Mutating an antibody Fv against a bacterial acyl carrier protein

Ser40 of this bacterial acyl carrier protein lies in an Asp-Ser-Val motif, where such proteins typically carry their phosphopantetheine arm. The acidic Asp39 and Asp42 flank it, with the hydrophobic Val41, Val44 and Leu48 along the same helix. Every structure and outcome here was computed, and none was measured at the bench.

The target sequence: MSEDIGVADRVVALLTQRLGILPEMVKPTAELAEDLGVDSVDAVEFTLGLEREFNVALPDQVIADVRTVQDVIDLVRERTRALSEAGRG

The starting Fv: VH: QVQLVQSGAEVKETGESLNISCKVSGNSSTDKYFSWVRQMPGNGLEWMGRINPDNSKTNYRPSFQGHVTISADKSTSTAYLQWRSLKASDTAMYYCARLTRIEPEGRFPLYFLLIWGQGTMVTVSS VL: EIVMTQSPLTLPVTPGAPASISCRSSQSLHFFLFGDLLDWYLQKPGQSPQLLIYLVSNRASGVPDRFSGSGSGTDFTLKISRVEAEDVGVYYCMQRLRGYDFGQGTRLEIK

The two are predicted to dock like this:
């Protein structure tokens, strides 16, 4: 619910500030590898950055399906909702 | 063929500044990063940090953060390792290395420390 | 920081004999896209380091097939099936999951 607010901005900040990608290139439809030039060094740093920033675990199989910036945003929203629901116990 | 040519050996005193360089020679579009690696006399290898010359983004090993500065000049294909104030413990061999692509597998380009410079020996006397 | 521990630190080998070098990491090196992010380097006497094995078991270009790597998670091994004089040098494992950390090195010597 309220955990979804600001996810997009925070994902964009990781791409622009940590990976050095120009802000104008970071569009929801941009492909991480082909459009933004994310490579193996970037992919490792970005994944660890996401886990730290959002306090979530990003399992290997779930990340493998991520292609675009929007896919990352959707993944993080899904994982943060799942974490909040598990924590209500 | 890509080669990394480093600046020559340096003999310095504590407190002096130093700038050593690493220049790419040859043609390569598959390299992306410069890294610096320290090897103290009689010891192993220690990664110091890297820079992406396209956007100047740096990552340092925490123990080197604030002690050295890594920079690059994309127009001359040259990376630099700089000290404002040398310590005797900075006596070491310094290698630059570039992360370059080996045959792509999967979705993201794979980069490894494949191309290494010849090393720059820095000797700092107290 | 991930602590990389190699054994042995010095490895004297008779020419033609096999050699085995162990590398252990303080935490798992697994990353979903690439597997275990563990590479091996060789530094021959008086030379810069050179990549030998990448991603645990893949030989770099020009590396003879007598070199092989194996392992997973936190435990990795480099093997040389028949040691030759040109194999003398210091062997390093390196993790690249979180920054880069080298092992202490294993000095291979011909006896």

Numbering is sequential along each chain. Residues marked VH or VL are the antibody's, and unmarked ones are the target's.

The first design had valine in place of VL Leu33, in CDR-L1. The starting Fv had no reliable pose, so the leucine had no assignable contacts. For this variant, the predicted strength of binding persisted. The pose remained uncertain, and the starting Fv stayed the running best.

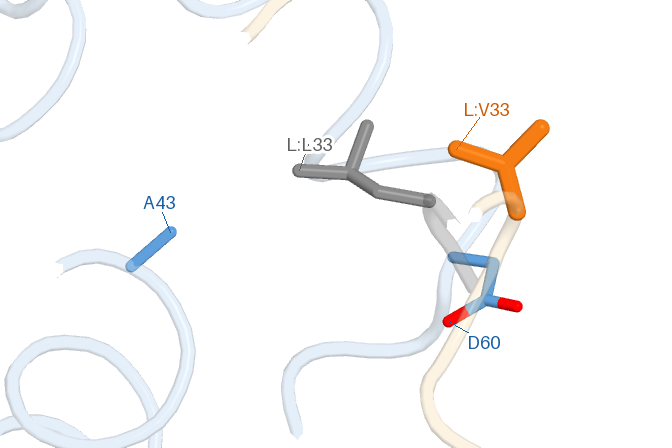
Valine (orange) in place of VL Leu33 (gray), with the target's Ala43 and Asp60 (blue). The close-ups each come from a single predicted structure, whose polar contacts are dashed; only those that persist from model to model count as bonds in the text.

Next came arginine in place of VH Lys57, in CDR-H2, again with no known contacts. It seemed that this mutation was highly favorable to predicted binding, and the design became the running best. A definite pose emerged, with the arginine hydrogen-bonded to the backbone of Leu19 and Gly37, resting on Gly20 and salt-bridged to Asp42. Lysine is also positive, so the gain probably came from the guanidinium group, which can address several acceptors at once.

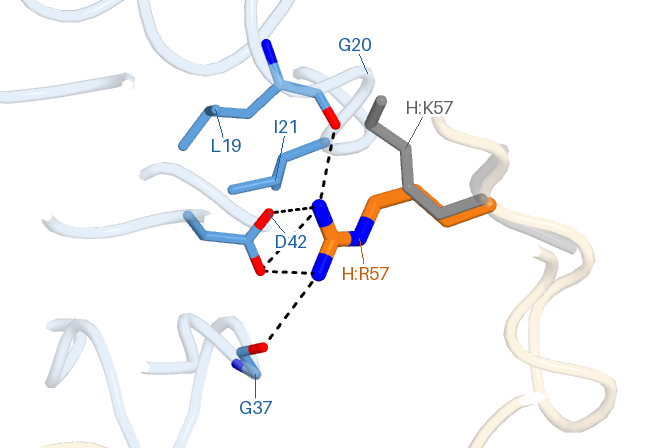
Arginine in place of VH Lys57, the earlier Fv overlaid on the new pose, with Leu19, Gly20, Gly37 and Asp42.

Aspartate was then tried in place of VH Leu110, a CDR-H3 residue lying against Ser40. What it did, basically, was reduce predicted binding, and it was dropped. It hydrogen-bonded to Ser40, but a carboxylate so near Asp39 and Asp42 probably cost more than that bond returned.

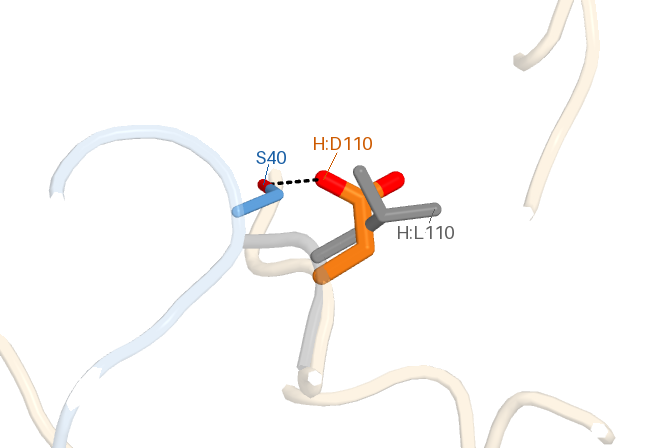
Aspartate in place of VH Leu110, with Ser40.

Leucine went in place of VH Arg50, in CDR-H2, which formed salt bridges with Asp39 and Asp42. For this variant, the predicted strength of binding shrank sharply, and the arginine stayed. The Fv could no longer be placed reliably, suggesting that this charge pairing anchored it.

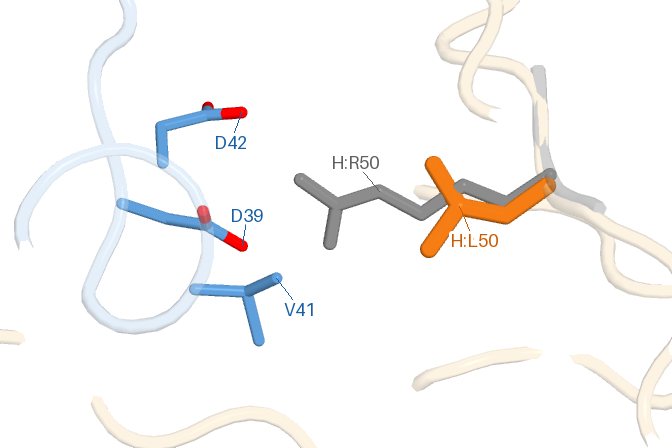
Leucine in place of VH Arg50, overlaid on the earlier pose, with Asp39, Val41 and Asp42.

The next design had tyrosine in place of VL Phe34, which touched Ser40 from CDR-L1. The mutation seemed favorable to predicted binding and joined the running best. The tyrosine itself held no steady contact, but its surroundings shifted: VL Phe31 moved from Asp60 to Ser40, VL Phe32 reached Ile63 and VL Arg98 reached Val44, while VH Phe108 left Asp39 and VH Leu110 eased off Ser40. The benefit was presumably indirect.

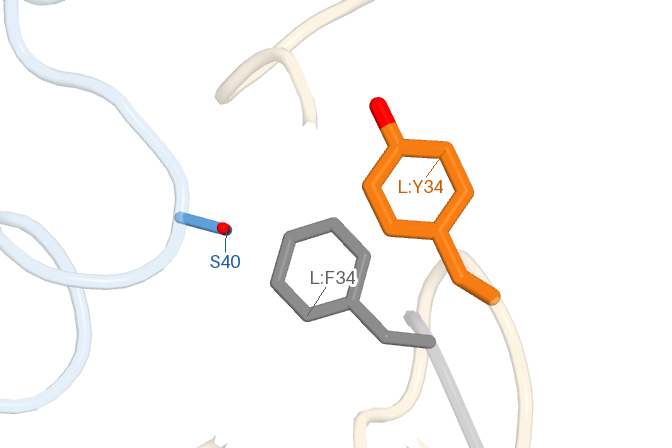
Tyrosine in place of VL Phe34, with Ser40.

Leucine was put in place of VL Arg98, in CDR-L3, which lay across Val44 and Leu48. What this did was leave predicted binding about as it was, and it was not kept. Leucine covered the same residues and Glu45, so nonpolar contact, which arginine's stem also supplies, seemed sufficient here.

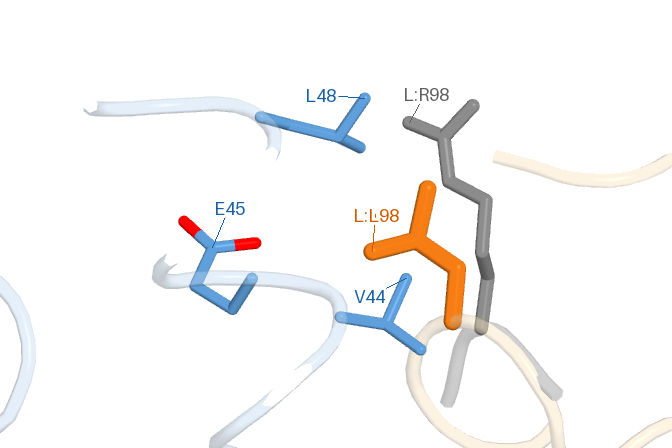
Leucine in place of VL Arg98, with Val44, Glu45 and Leu48.

Then came leucine in place of VH Pro109, in CDR-H3, which sat against Asp39 and hydrogen-bonded to Ser40 through its own backbone. The predicted strength of binding shrank greatly, and the proline stayed. No dependable pose remained. Proline's ring probably held the loop in the shape those bonds required.

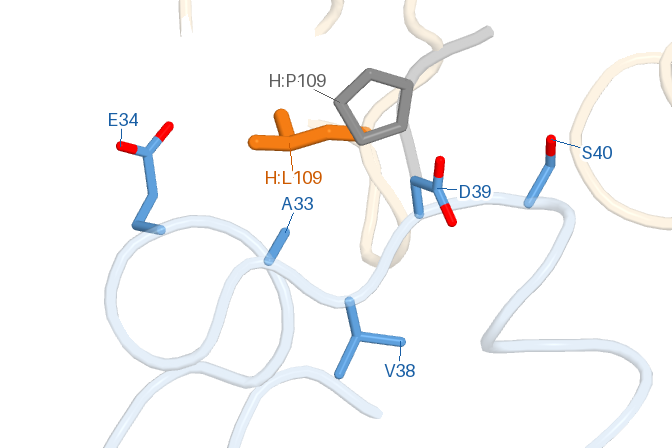
Leucine in place of VH Pro109, with Val38, Asp39 and Ser40.

One design combined histidine in place of VH Leu110, valine in place of VL Phe32 and leucine in place of VL Arg98. The old leucine grazed Ser40, the phenylalanine covered Asp60, Ile63 and Ala64, and the arginine lay on Val44 and Leu48. The combination seemed strongly unfavorable to predicted binding and was discarded. The histidine met Ser40, the valine touched only Asp60, bonding to it through its own backbone, and the new leucine kept the arginine's contacts. Elsewhere, VH Tyr33 left Asp39 for the Gly37 backbone, and VH Pro109 lost a hydrogen bond to Ser40. That disturbance may explain the loss, but no single mutation could be blamed.

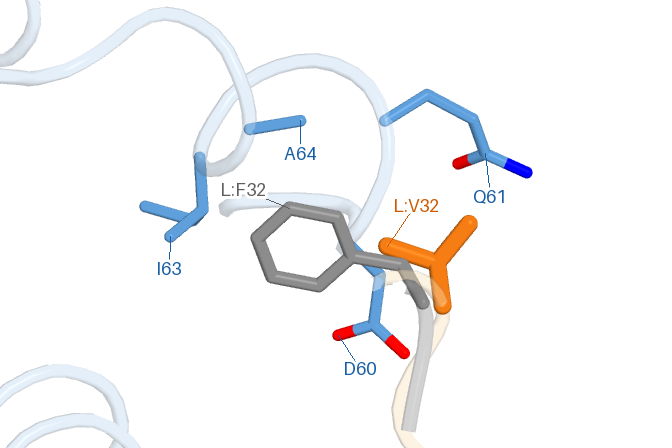
Valine in place of VL Phe32, with Asp60, Ile63 and Ala64.

Aspartate was tried in place of VL Tyr100, the CDR-L3 residue resting on Val41. What it did was greatly reduce predicted binding, so it was dropped. The aspartate made no steady contact, VH Arg50 lost its salt bridges and VL Arg98 left Val44. Removing the ring probably unseated this region, and the added charge may have contributed.

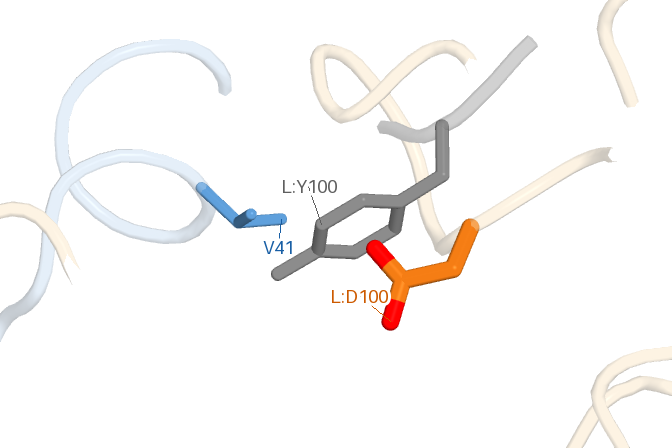
Aspartate in place of VL Tyr100, with Val41.

Leucine then went in place of VH Arg57, which engaged Leu19, Gly20, Gly37 and Asp42. For this variant, the predicted strength of binding shrank, and the running best stood. Leucine touched only Gly20, and the loss probably reflected its inability to replace the hydrogen bonds or salt bridge.

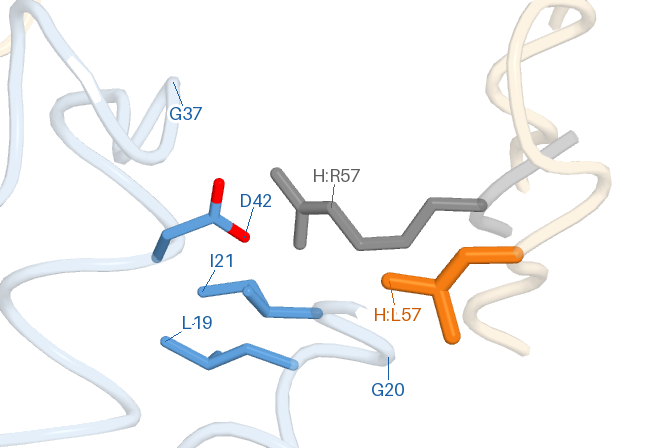
Leucine in place of VH Arg57, with Leu19, Gly20, Gly37 and Asp42.

Proline was also tried in place of VH Arg57, with those same contacts at stake. It seemed strongly unfavorable to predicted binding and was not kept. It too touched only Gly20, but VH Tyr33 also lost its hydrogen bond to Asp39, and VH Pro109 lost one to Ser40. Proline may have added backbone strain to the loss of the guanidinium.

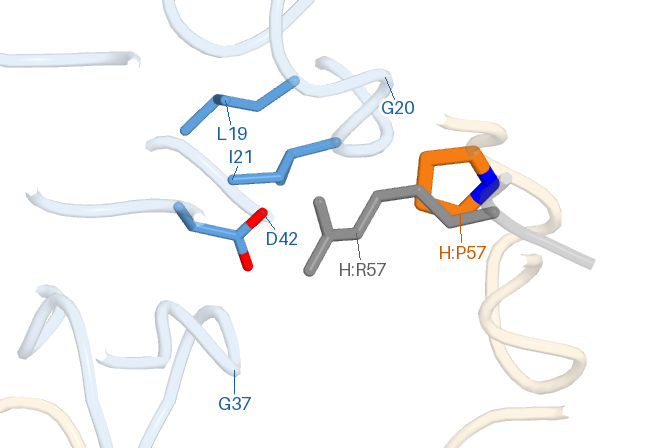
Proline in place of VH Arg57, with Leu19, Gly20, Gly37 and Asp42.

Another design had glutamate in place of VH Arg57, lysine in place of VL Phe31 and tyrosine in place of VL Phe32. Besides the arginine's network, this involved VL Phe31 on Ser40 and Val44, and VL Phe32 on Asp60, Ile63 and Ala64. What these mutations did together was sharply reduce predicted binding, and all were discarded. The pose became uncertain. Glutamate facing Asp42 was a plausible cause, though it was not tested alone.

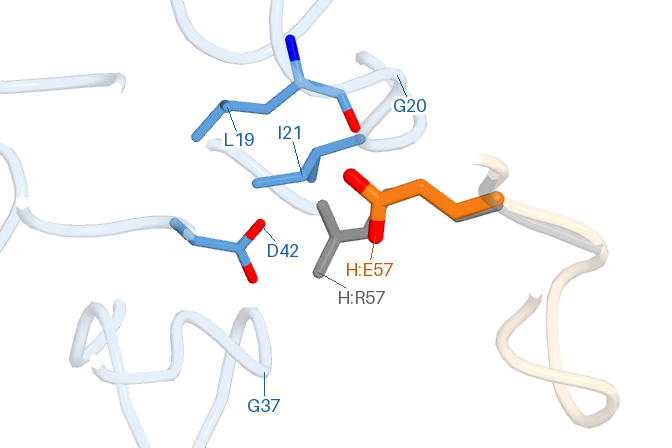
Glutamate in place of VH Arg57, overlaid on the earlier pose, with Leu19, Gly20, Gly37 and Asp42.

Alanine followed in place of VL Tyr100, the partner of Val41. The predicted strength of binding shrank steeply, and the tyrosine stayed. Alanine made no lasting contact, and VH Arg57 lost its bond to the Gly37 backbone. Since a neutral residue also fared badly, the missing ring was the likeliest common cause.

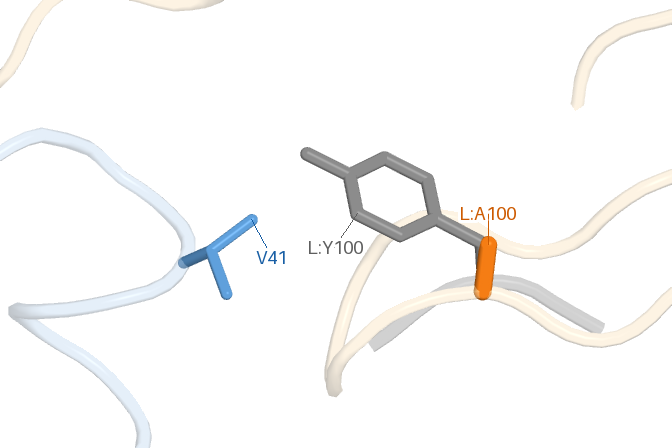
Alanine in place of VL Tyr100, with Val41.

Tyrosine went in place of VL Phe31, which touched Ser40 and Val44. It seemed inconsequential for predicted binding and was not carried forward. The ring kept Val44 and exchanged Ser40 for Asp60, while VH Phe108 reached Ser40 and VL Phe32 left Ile63, apparently an even trade.

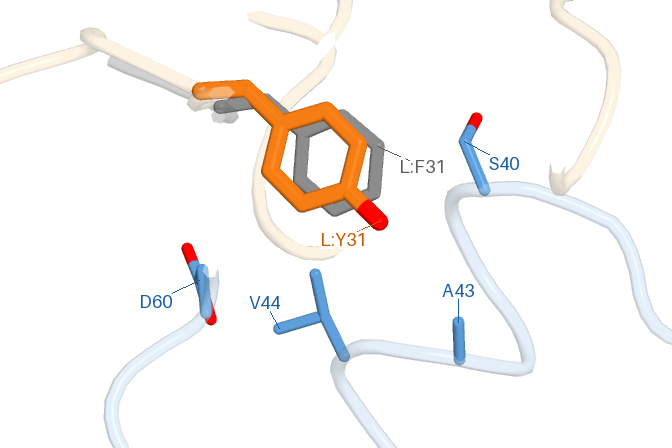
Tyrosine in place of VL Phe31, with Ser40, Val44 and Asp60.

Histidine in place of VH Leu110 and valine in place of VL Phe32 then returned, with asparagine in place of VL Arg96, in CDR-L3. The leucine grazed Ser40, the phenylalanine covered Asp60, Ile63 and Ala64, and the arginine brushed Ser40 and Val41. What the combination did was boost predicted binding, making it the running best. The histidine lay against Ser40 and hydrogen-bonded to it, the valine's backbone again bonded to Asp60, and the asparagine only skimmed Val41. VL Phe31 left Ser40, and VH Arg107 lost a bond to the Val66 backbone. Unlike the earlier combination, this one preserved the bonds from VH Tyr33 and VH Pro109, which may have mattered, but no mutation could be credited individually.

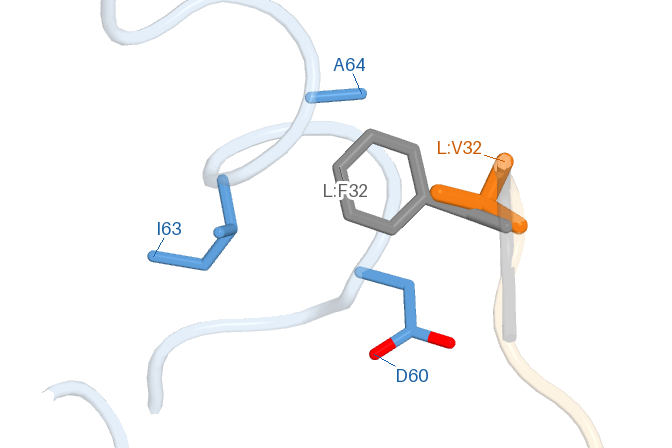
Valine in place of VL Phe32, with Asp60, Ile63 and Ala64.

That design was the best overall, with a confidently modelled interface and far better predicted binding than the start. It carried VH Arg57, VH His110, VL Val32, VL Tyr34 and VL Asn96.

Its sequence: VH: QVQLVQSGAEVKETGESLNISCKVSGNSSTDKYFSWVRQMPGNGLEWMGRINPDNSRTNYRPSFQGHVTISADKSTSTAYLQWRSLKASDTAMYYCARLTRIEPEGRFPHYFLLIWGQGTMVTVSS VL: EIVMTQSPLTLPVTPGAPASISCRSSQSLHFVLYGDLLDWYLQKPGQSPQLLIYLVSNRASGVPDRFSGSGSGTDFTLKISRVEAEDVGVYYCMQNLRGYDFGQGTRLEIK

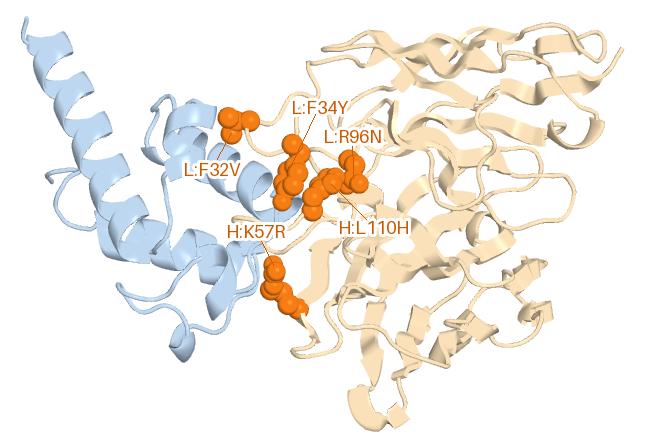
The final complex, target pale blue and Fv pale orange, with mutated side chains as orange spheres.

The predictions favored arginines against this target's acidic center: VH Arg50 for Asp39 and Asp42, and VH Arg57 for Asp42 and the neighboring loop backbones. They also favored VH Pro109 presenting its backbone to Ser40, and a large ring, VL Tyr100, over Val41. Around Val44 there was latitude, with either phenylalanine or tyrosine serving at VL 31, and arginine or leucine at VL 98. Tyrosine at VL 34 seemed to help indirectly, whereas VH His110, VL Val32 and VL Asn96 were supported only as a set. The changes to avoid were replacing either anchoring arginine or the proline, shrinking VL Tyr100, and bringing a carboxylate close to Asp39 and Asp42.